# An antibody Fv against a cupin domain: design review

The target is a cupin domain-containing protein from unclassified Acidobacteriota, and this sequence may cover just one domain: MPGVKDASHLYEVERRAYHAERPGFRITELQISPAQTVPWHCHSNIQDTFYIIEGQLRLFLREPKEEVLLGPGDTYSVAPKRPHLVTNACNRSTTFLVLQGIGEYDYVPLVPEAH

The binder is an antibody Fv, with a heavy chain (HC) and a light chain (LC), that starts as: VH: QVQLQQSDAELVKPGASVKISCKASGYTFTNNDIHWVKQKPEQGLEWIGYIRPSNGATKYNEKFKGKATLTADKSSSTAYMQLNSLTSEDSAVYFCKMSVVDYWGQGTTLTVSS VL: DIVMTQSQKFMSTSLGNRVSVTCKASQNVYGSLAWFQQKPGQSPKTLIYSISNRDSGVPDRFTGSGSGTDFTLTINNVQSEDLAEYFCQQLLSIPYTFGGGTKLEIK

Computed backbone of the complex, before any changes:
Amino acid sequence: MPGVKDASHLYEVERRAYHAERPGFRITELQISPAQTVPWHCHSNIQDTFYIIEGQLRLFLREPKEEVLLGPGDTYSVAPKRPHLVTNACNRSTTFLVLQGIGEYDYVPLVPEAH
Amino acid sequence: QVQLQQSDAELVKPGASVKISCKASGYTFTNNDIHWVKQKPEQGLEWIGYIRPSNGATKYNEKFKGKATLTADKSSSTAYMQLNSLTSEDSAVYFCKMSVVDYWGQGTTLTVSS
Amino acid sequence: DIVMTQSQKFMSTSLGNRVSVTCKASQNVYGSLAWFQQKPGQSPKTLIYSISNRDSGVPDRFTGSGSGTDFTLTINNVQSEDLAEYFCQQLLSIPYTFGGGTKLEIK
């Protein structure tokens, strides 16, 4: 499954900021509206660790199937290669950090479960 | 395999209390909220509340505050719903469910009768 | 409380037809909308979450659509095993309210 190195054009967010970016490690801040998502995807090499600043996130995951609701101060880690969908679970903007590493970043777009 | 196994049907008298259990298996119990839903014939489904097993936090439908108390026991991977001061209006099937996309228990029928 | 309305309580159709079950929210619920199927004598089962995502094992003849306040569950090529009651639920704010249900009958 080919991944892309820059996914900024693959989904819309209200705001994106990069707090750290070093070989094998980055910290990204995202702000999404209630109507915006980070589509189904995975990462080939890195773990995502989510940290919620404001609002609420609902994560949907596969392999295994899981759903988690996260509020301010909550964290959740997604292993390499694990499919996940990131949604806003409230009626206002949700702001969160994604701590990504250790390893080479990519973004592997996935389709929703069909069959 | 993920499974939510609920306690058996209950027949109780008005004014009593009952505690319905929901035993989870096949996943990490503390990773998901457990929701409770009431179903009466002809009245559809009502969301009662949820409990977050990792820290015991609860949220309730205001309609059920004072009626229902939700608890969880991490060591047994079991969520509980206690219903107090029972009346015939509490006769229903009660379901536990794991989060929105996940599994439903088989249901527990409660009959409140003189 | 957000009120979820399924204006059609009963629907009747023939095998192979296409049916649409509608659900209207009293306010914008954005993407926080799910659909459930309950066959006679069974627990409800999740069909669709986040408006249009099928749960695992759900046939692709079930599709979810809509936005804002108006949502539709479409069943293409209706089969005999689709005899059930269908509910929507909003998950934006507590209480997480359900629609009143739509019973689908196969004639």

The site spans target strands carrying Arg58, Phe60, Glu67 and Leu69, and loops carrying Pro34, Trp40, Lys65 and Asn91. Binder residues are marked HC or LC, and all others belong to the target. Numbering is sequential along each chain and follows no antibody scheme. All structures are computer models, and all outcomes are predictions from scoring them, not measurements.

## The light-chain loops and the Glu67 strand

Round 1 changes HC arginine 52 to lysine and LC leucine 92 to valine, and the modelled interaction gets weaker. The arginine hydrogen-bonds to the Leu69 backbone, and the leucine rests on Cys90 and Asn91. Shorter side chains may not reach, but the variant has no reliable pose to confirm this.

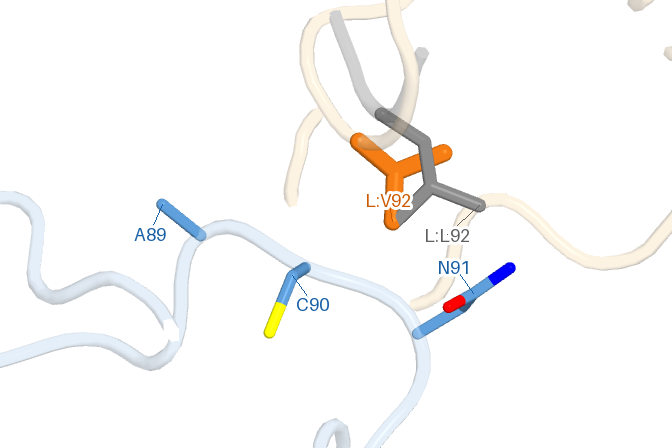
LC leucine 92 to valine near Cys90 and Asn91, with the old side chain gray, the new one orange and target residues blue. Only one of the repeated predictions is pictured each time, with dashes for its possible hydrogen bonds; the description keeps to bonds found in a majority of the models.

Round 2, LC serine 50 to threonine, is superior by the score and is kept. Serine only grazes Phe60 and Thr87, whereas threonine settles against Phe60, probably through its extra methyl group. A contact between LC Asp60 and His115 disappears.

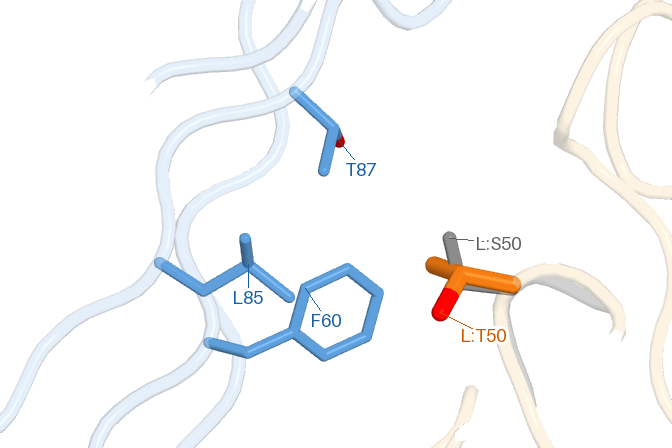
LC serine 50 to threonine beside Phe60, Leu85 and Thr87.

In round 3, HC serine 99 to aspartate is computed to be strongly unfavorable. The serine lies against Glu67, so like charges may repel, although the variant cannot be placed with confidence.

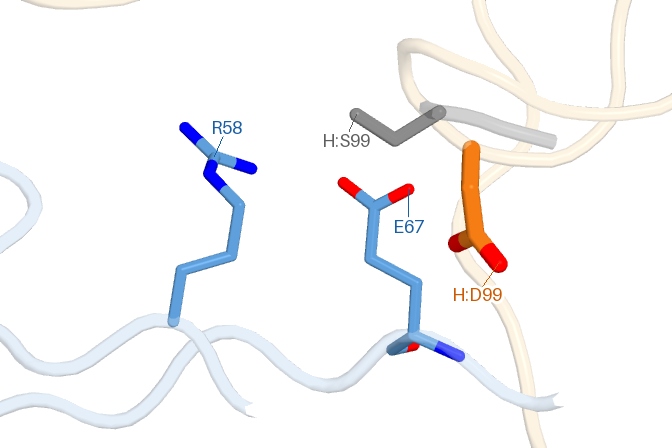
HC serine 99 to aspartate near Arg58 and Glu67.

With LC tyrosine 30 to histidine, round 4 is predicted to bind far more weakly. Tyrosine covers Pro34 and Asn91, and the variant finds no dependable pose. A smaller, more polar ring may suit the proline less well.

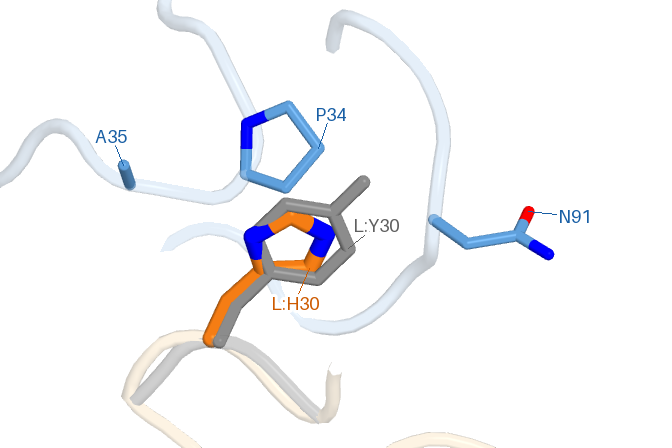
LC tyrosine 30 to histidine near Pro34, Ala35 and Asn91.

Round 5 takes LC tyrosine 49 to tryptophan and is far inferior by the score. This framework tyrosine lies against Trp40 and Phe60. No convincing complex forms, perhaps because the larger ring does not fit.

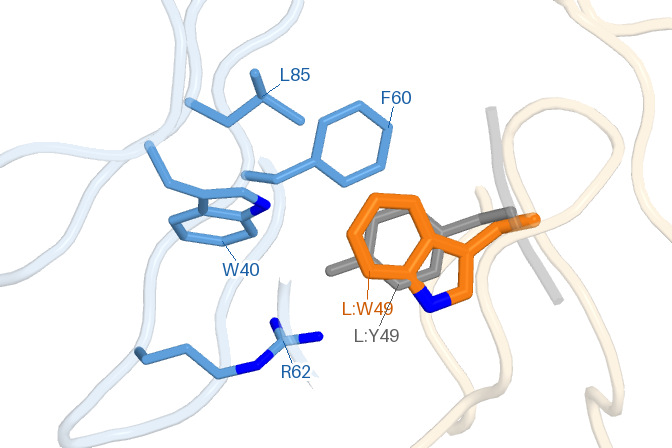
LC tyrosine 49 to tryptophan beside Trp40 and Phe60.

Round 6 pairs LC tyrosine 30 to phenylalanine with LC tyrosine 96 to tryptophan, and the modelled interaction gets much weaker. Beforehand, LC Tyr30 meets Pro34 and Asn91 while LC Tyr96 brushes Arg58 and Leu69. The new pose is uncertain, and either the lost hydroxyl or the added bulk could be responsible.

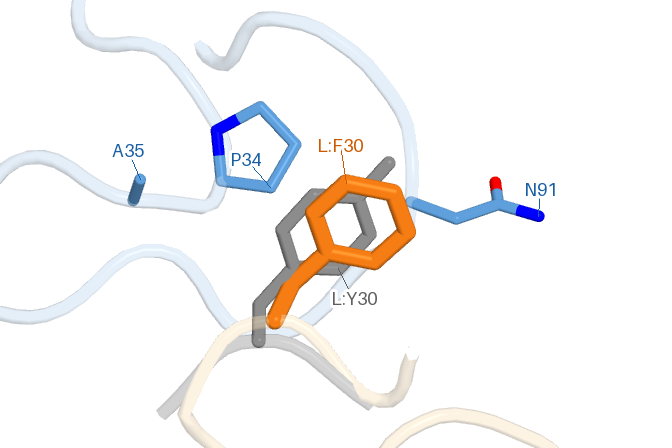
LC tyrosine 30 to phenylalanine, overlaid on the earlier pose near Pro34 and Asn91.

## The Pro34 loop and the Lys65 edge

Round 7, LC glycine 31 to tyrosine, is predicted to bind more tightly and becomes the best design so far. Glycine hardly reaches Pro34, while the ring lies across Ala35 and Thr37, apparently covering unused surface. LC Tyr30 also gains contact with Ala35, and HC Tyr50 with Leu69.

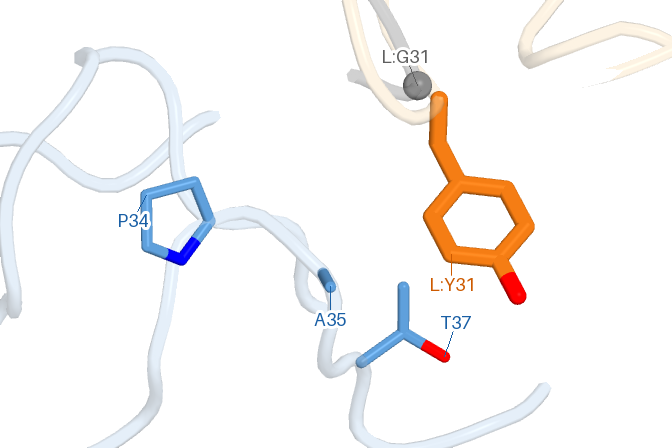
LC glycine 31 to tyrosine beside Pro34, Ala35 and Thr37.

Round 8 combines HC aspartate 102 to glycine with LC threonine 50 to serine, which is computed to be highly unfavorable. At this stage the aspartate only skims Lys65, and the threonine contacts Phe60. A looser HC loop and the missing methyl may both matter, but no trustworthy pose emerges.

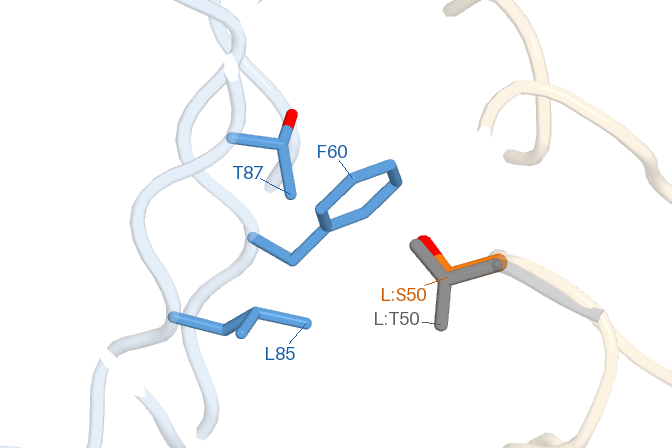
LC threonine 50 to serine, overlaid on the earlier pose near Phe60, Leu85 and Thr87.

Round 9 changes LC tyrosine 31 to asparagine and LC threonine 50 to serine, and is inferior by the score. Asparagine trades ring packing for a hydrogen bond to the Ala35 backbone, and serine scarcely meets Phe60. HC Tyr103 also leaves Lys65, and LC Tyr96 loses its hydrogen bond to Arg58. The new bond seems too little compensation.

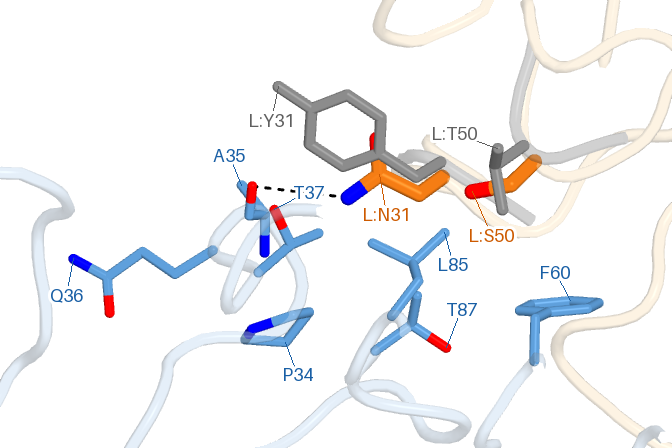
LC tyrosine 31 to asparagine and LC threonine 50 to serine, with Ala35, Thr37 and Phe60.

In round 10, LC tyrosine 30 to threonine and LC aspartate 55 to tyrosine make the modelled interaction much weaker. The pair removes a ring from Pro34 and Ala35 and the charge that forms a salt bridge with Lys65. Either loss could explain why no clear pose remains.

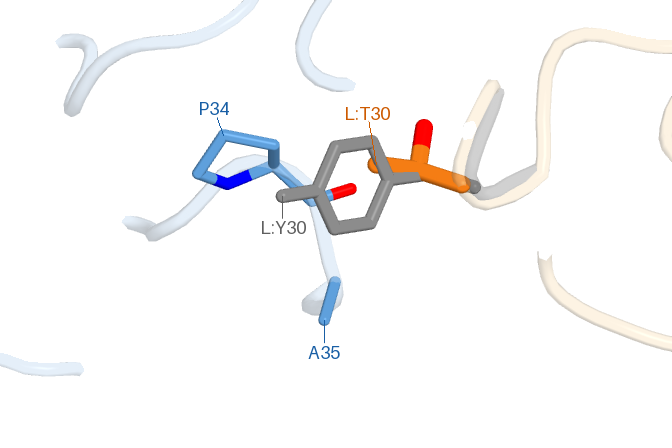
LC tyrosine 30 to threonine, overlaid on the earlier pose near Pro34 and Ala35.

## Around Trp40 and Phe60

Round 11 changes HC valine 101 to isoleucine and LC asparagine 53 to aspartate; it is predicted to bind far more tightly, and both carry forward. The valine has by now no stable target contact. Isoleucine restores the starting design's packing against Phe60 and Glu67 and its backbone hydrogen bond to Glu67, while aspartate keeps asparagine's hydrogen bond to Trp40. The restored contacts may help, but neither change is tested alone.

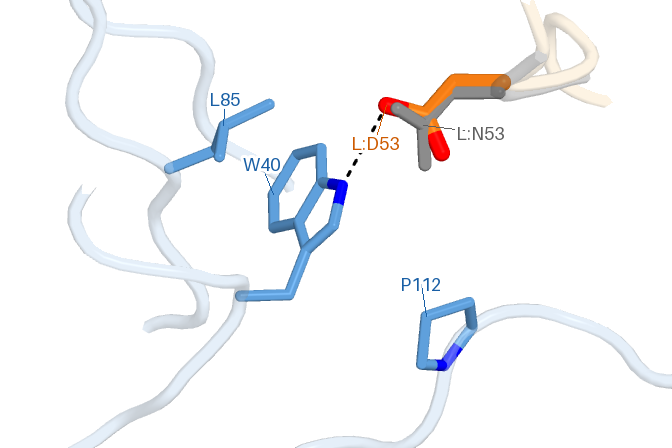
LC asparagine 53 to aspartate near Trp40, Leu85 and Pro112.

Round 12, HC isoleucine 101 to leucine, is about level by the score, so isoleucine stays. Leucine makes the same contacts, though HC Ser99 loses its hydrogen bond to the Glu67 backbone. Hydrophobic size seems to matter more than branching.

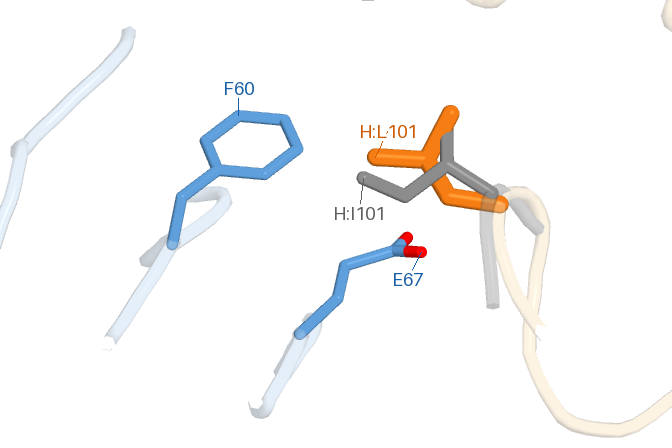
HC isoleucine 101 to leucine beside Phe60 and Glu67.

Round 13 joins LC tyrosine 49 to lysine with LC leucine 91 to isoleucine and is computed to be very unfavorable. Lysine retains Phe60 but gives up Trp40, while isoleucine keeps a backbone hydrogen bond to Arg58 and adds packing there. HC Ser99 and HC Ile101 lose their hydrogen bonds with Glu67, suggesting that the disturbance spreads.

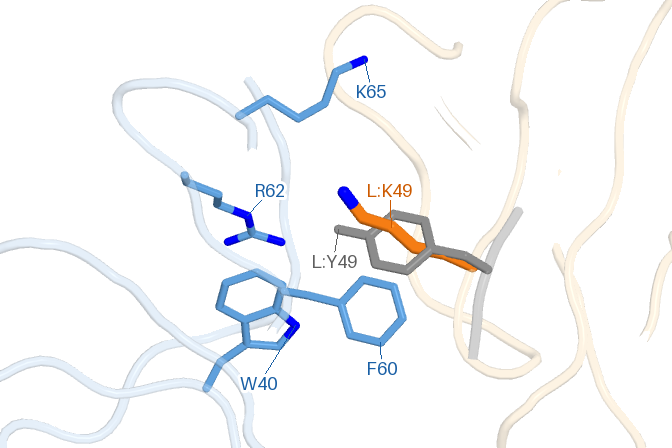
LC tyrosine 49 to lysine near Trp40, Phe60, Arg62 and Lys65.

With LC tyrosine 30 to asparagine and LC threonine 50 to isoleucine, round 14 is far inferior by the score. Asparagine still meets Pro34 and Ala35 but lacks tyrosine's hydrogen bond to Asn91. Isoleucine holds Phe60 but drops the Leu85 contact that threonine now makes, and HC Asn32 loses its bond to the Glu67 backbone.

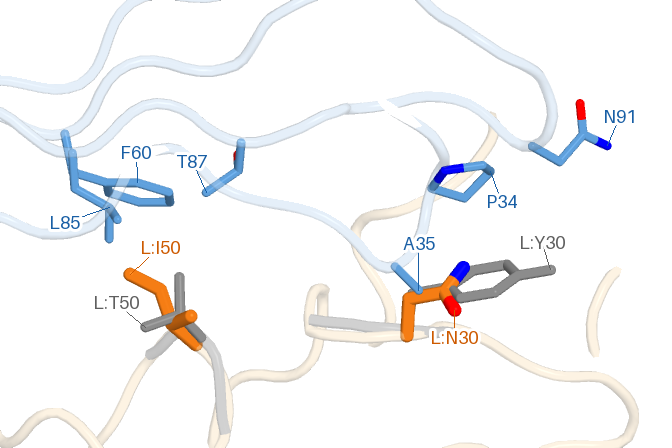
LC tyrosine 30 to asparagine and LC threonine 50 to isoleucine, with Pro34, Phe60, Leu85 and Asn91.

Round 15, HC tyrosine 50 to leucine plus LC tyrosine 49 to leucine, is predicted to bind much more weakly. The HC change gives up only a marginal touch on Leu69. LC Leu49 reaches Phe60 but not Trp40, and the backbone bond from HC Ile101 to Glu67 again disappears.

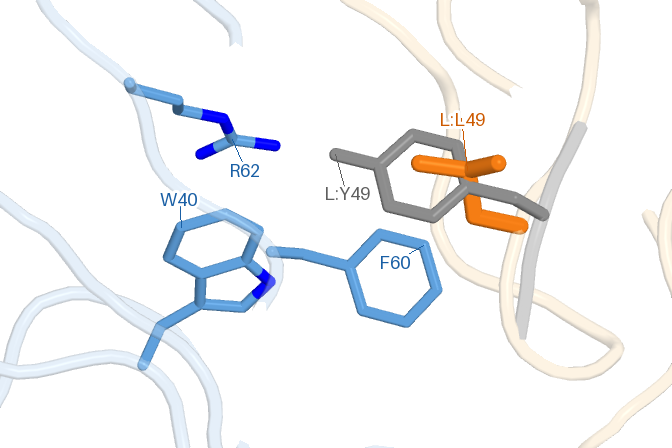
LC tyrosine 49 to leucine near Trp40, Phe60 and Arg62.

Round 16 changes HC asparagine 31 to serine and LC tyrosine 49 to glycine, and the modelled interaction gets far weaker. The asparagine only skirts Glu66 and Val68, whereas glycine removes the whole ring from Trp40 and Phe60. That gap is a plausible cause, but it is not isolated and the pose is unresolved.

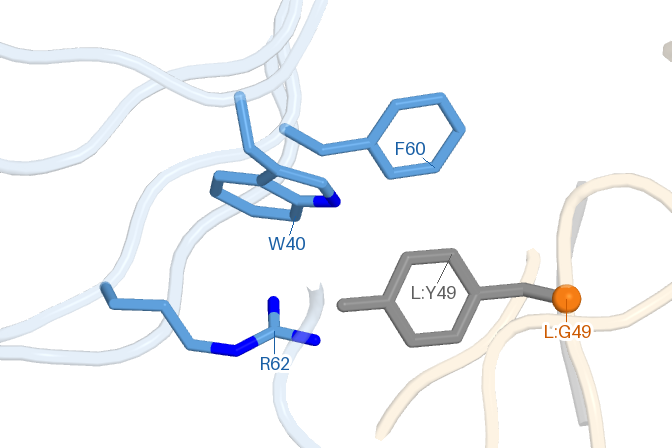
LC tyrosine 49 to glycine near Trp40, Phe60 and Arg62.

## The flanking rings and the Lys65–Leu69 stretch

In round 17, HC tyrosine 50 to phenylalanine and LC tyrosine 31 to phenylalanine leave predicted binding about the same, and neither is kept. HC Phe50 turns a glancing contact with Leu69 into packing, and LC Phe31 still covers Ala35 and Thr37. Both hydroxyls appear dispensable.

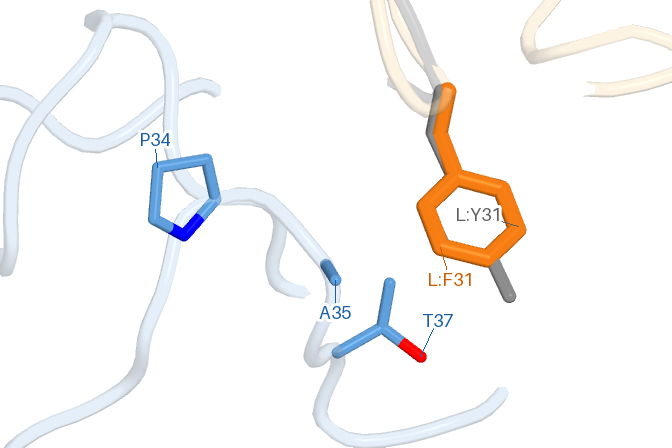
LC tyrosine 31 to phenylalanine beside Pro34, Ala35 and Thr37.

Round 18 changes HC valine 100 to leucine and HC aspartate 102 to threonine; the modelled interaction gets stronger, and both are kept. Leucine preserves the backbone hydrogen bond to Glu67 without valine's packing. Threonine stays against Lys65 but gives up the salt bridge and a bond to the Glu67 backbone, while HC Asn32 switches its hydrogen bond from that backbone to Glu66. Removing a negative charge near Glu67 may outweigh the losses, though the changes cannot be separated.

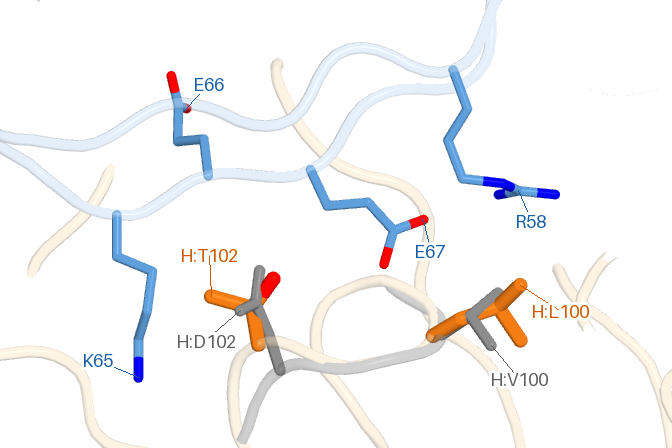
HC aspartate 102 to threonine and HC valine 100 to leucine near Lys65, Glu66 and Glu67.

## The whole interface

The round 18 design is the best overall, with a confidently modelled interface, and is predicted to bind far more tightly than the start. It carries HC Leu100, HC Ile101, HC Thr102, LC Tyr31, LC Thr50 and LC Asp53.

Its sequence is: VH: QVQLQQSDAELVKPGASVKISCKASGYTFTNNDIHWVKQKPEQGLEWIGYIRPSNGATKYNEKFKGKATLTADKSSSTAYMQLNSLTSEDSAVYFCKMSLITYWGQGTTLTVSS VL: DIVMTQSQKFMSTSLGNRVSVTCKASQNVYYSLAWFQQKPGQSPKTLIYTISDRDSGVPDRFTGSGSGTDFTLTINNVQSEDLAEYFCQQLLSIPYTFGGGTKLEIK

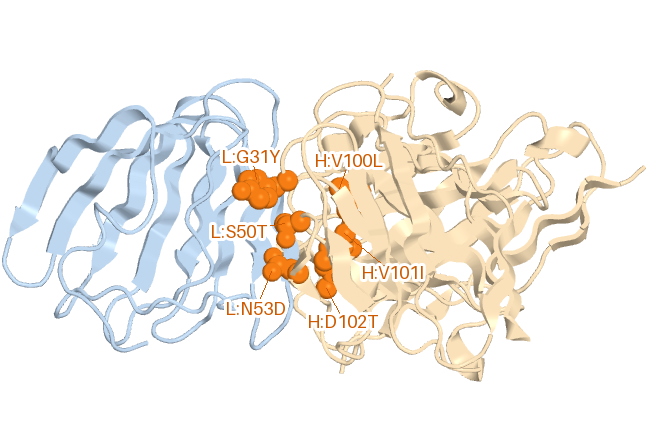
The final complex, with the target pale blue, the binder pale orange and side chains that differ from the start as orange spheres.

The predictions favor a binder that covers Trp40 and Phe60 with tyrosine at LC 49, threonine at LC 50 and isoleucine or leucine at HC 101, with LC Asp53 hydrogen-bonding to Trp40. On the Pro34 loop, they favor tyrosine at LC 30 and an aromatic ring at LC 31.

Along the strand, the favored arrangement has backbone hydrogen bonds from HC 100 and HC 101 to Glu67, flanked by small, neutral polar residues at HC 99 and HC 102. It also pairs charges, LC Asp55 with Lys65 and HC Arg52 with Asp74.

The predictions disfavor adding an acid beside Glu67, and every tested variant that replaces LC Tyr30 or LC Tyr49 fares far worse, although only histidine at LC 30 and tryptophan at LC 49 are tested alone.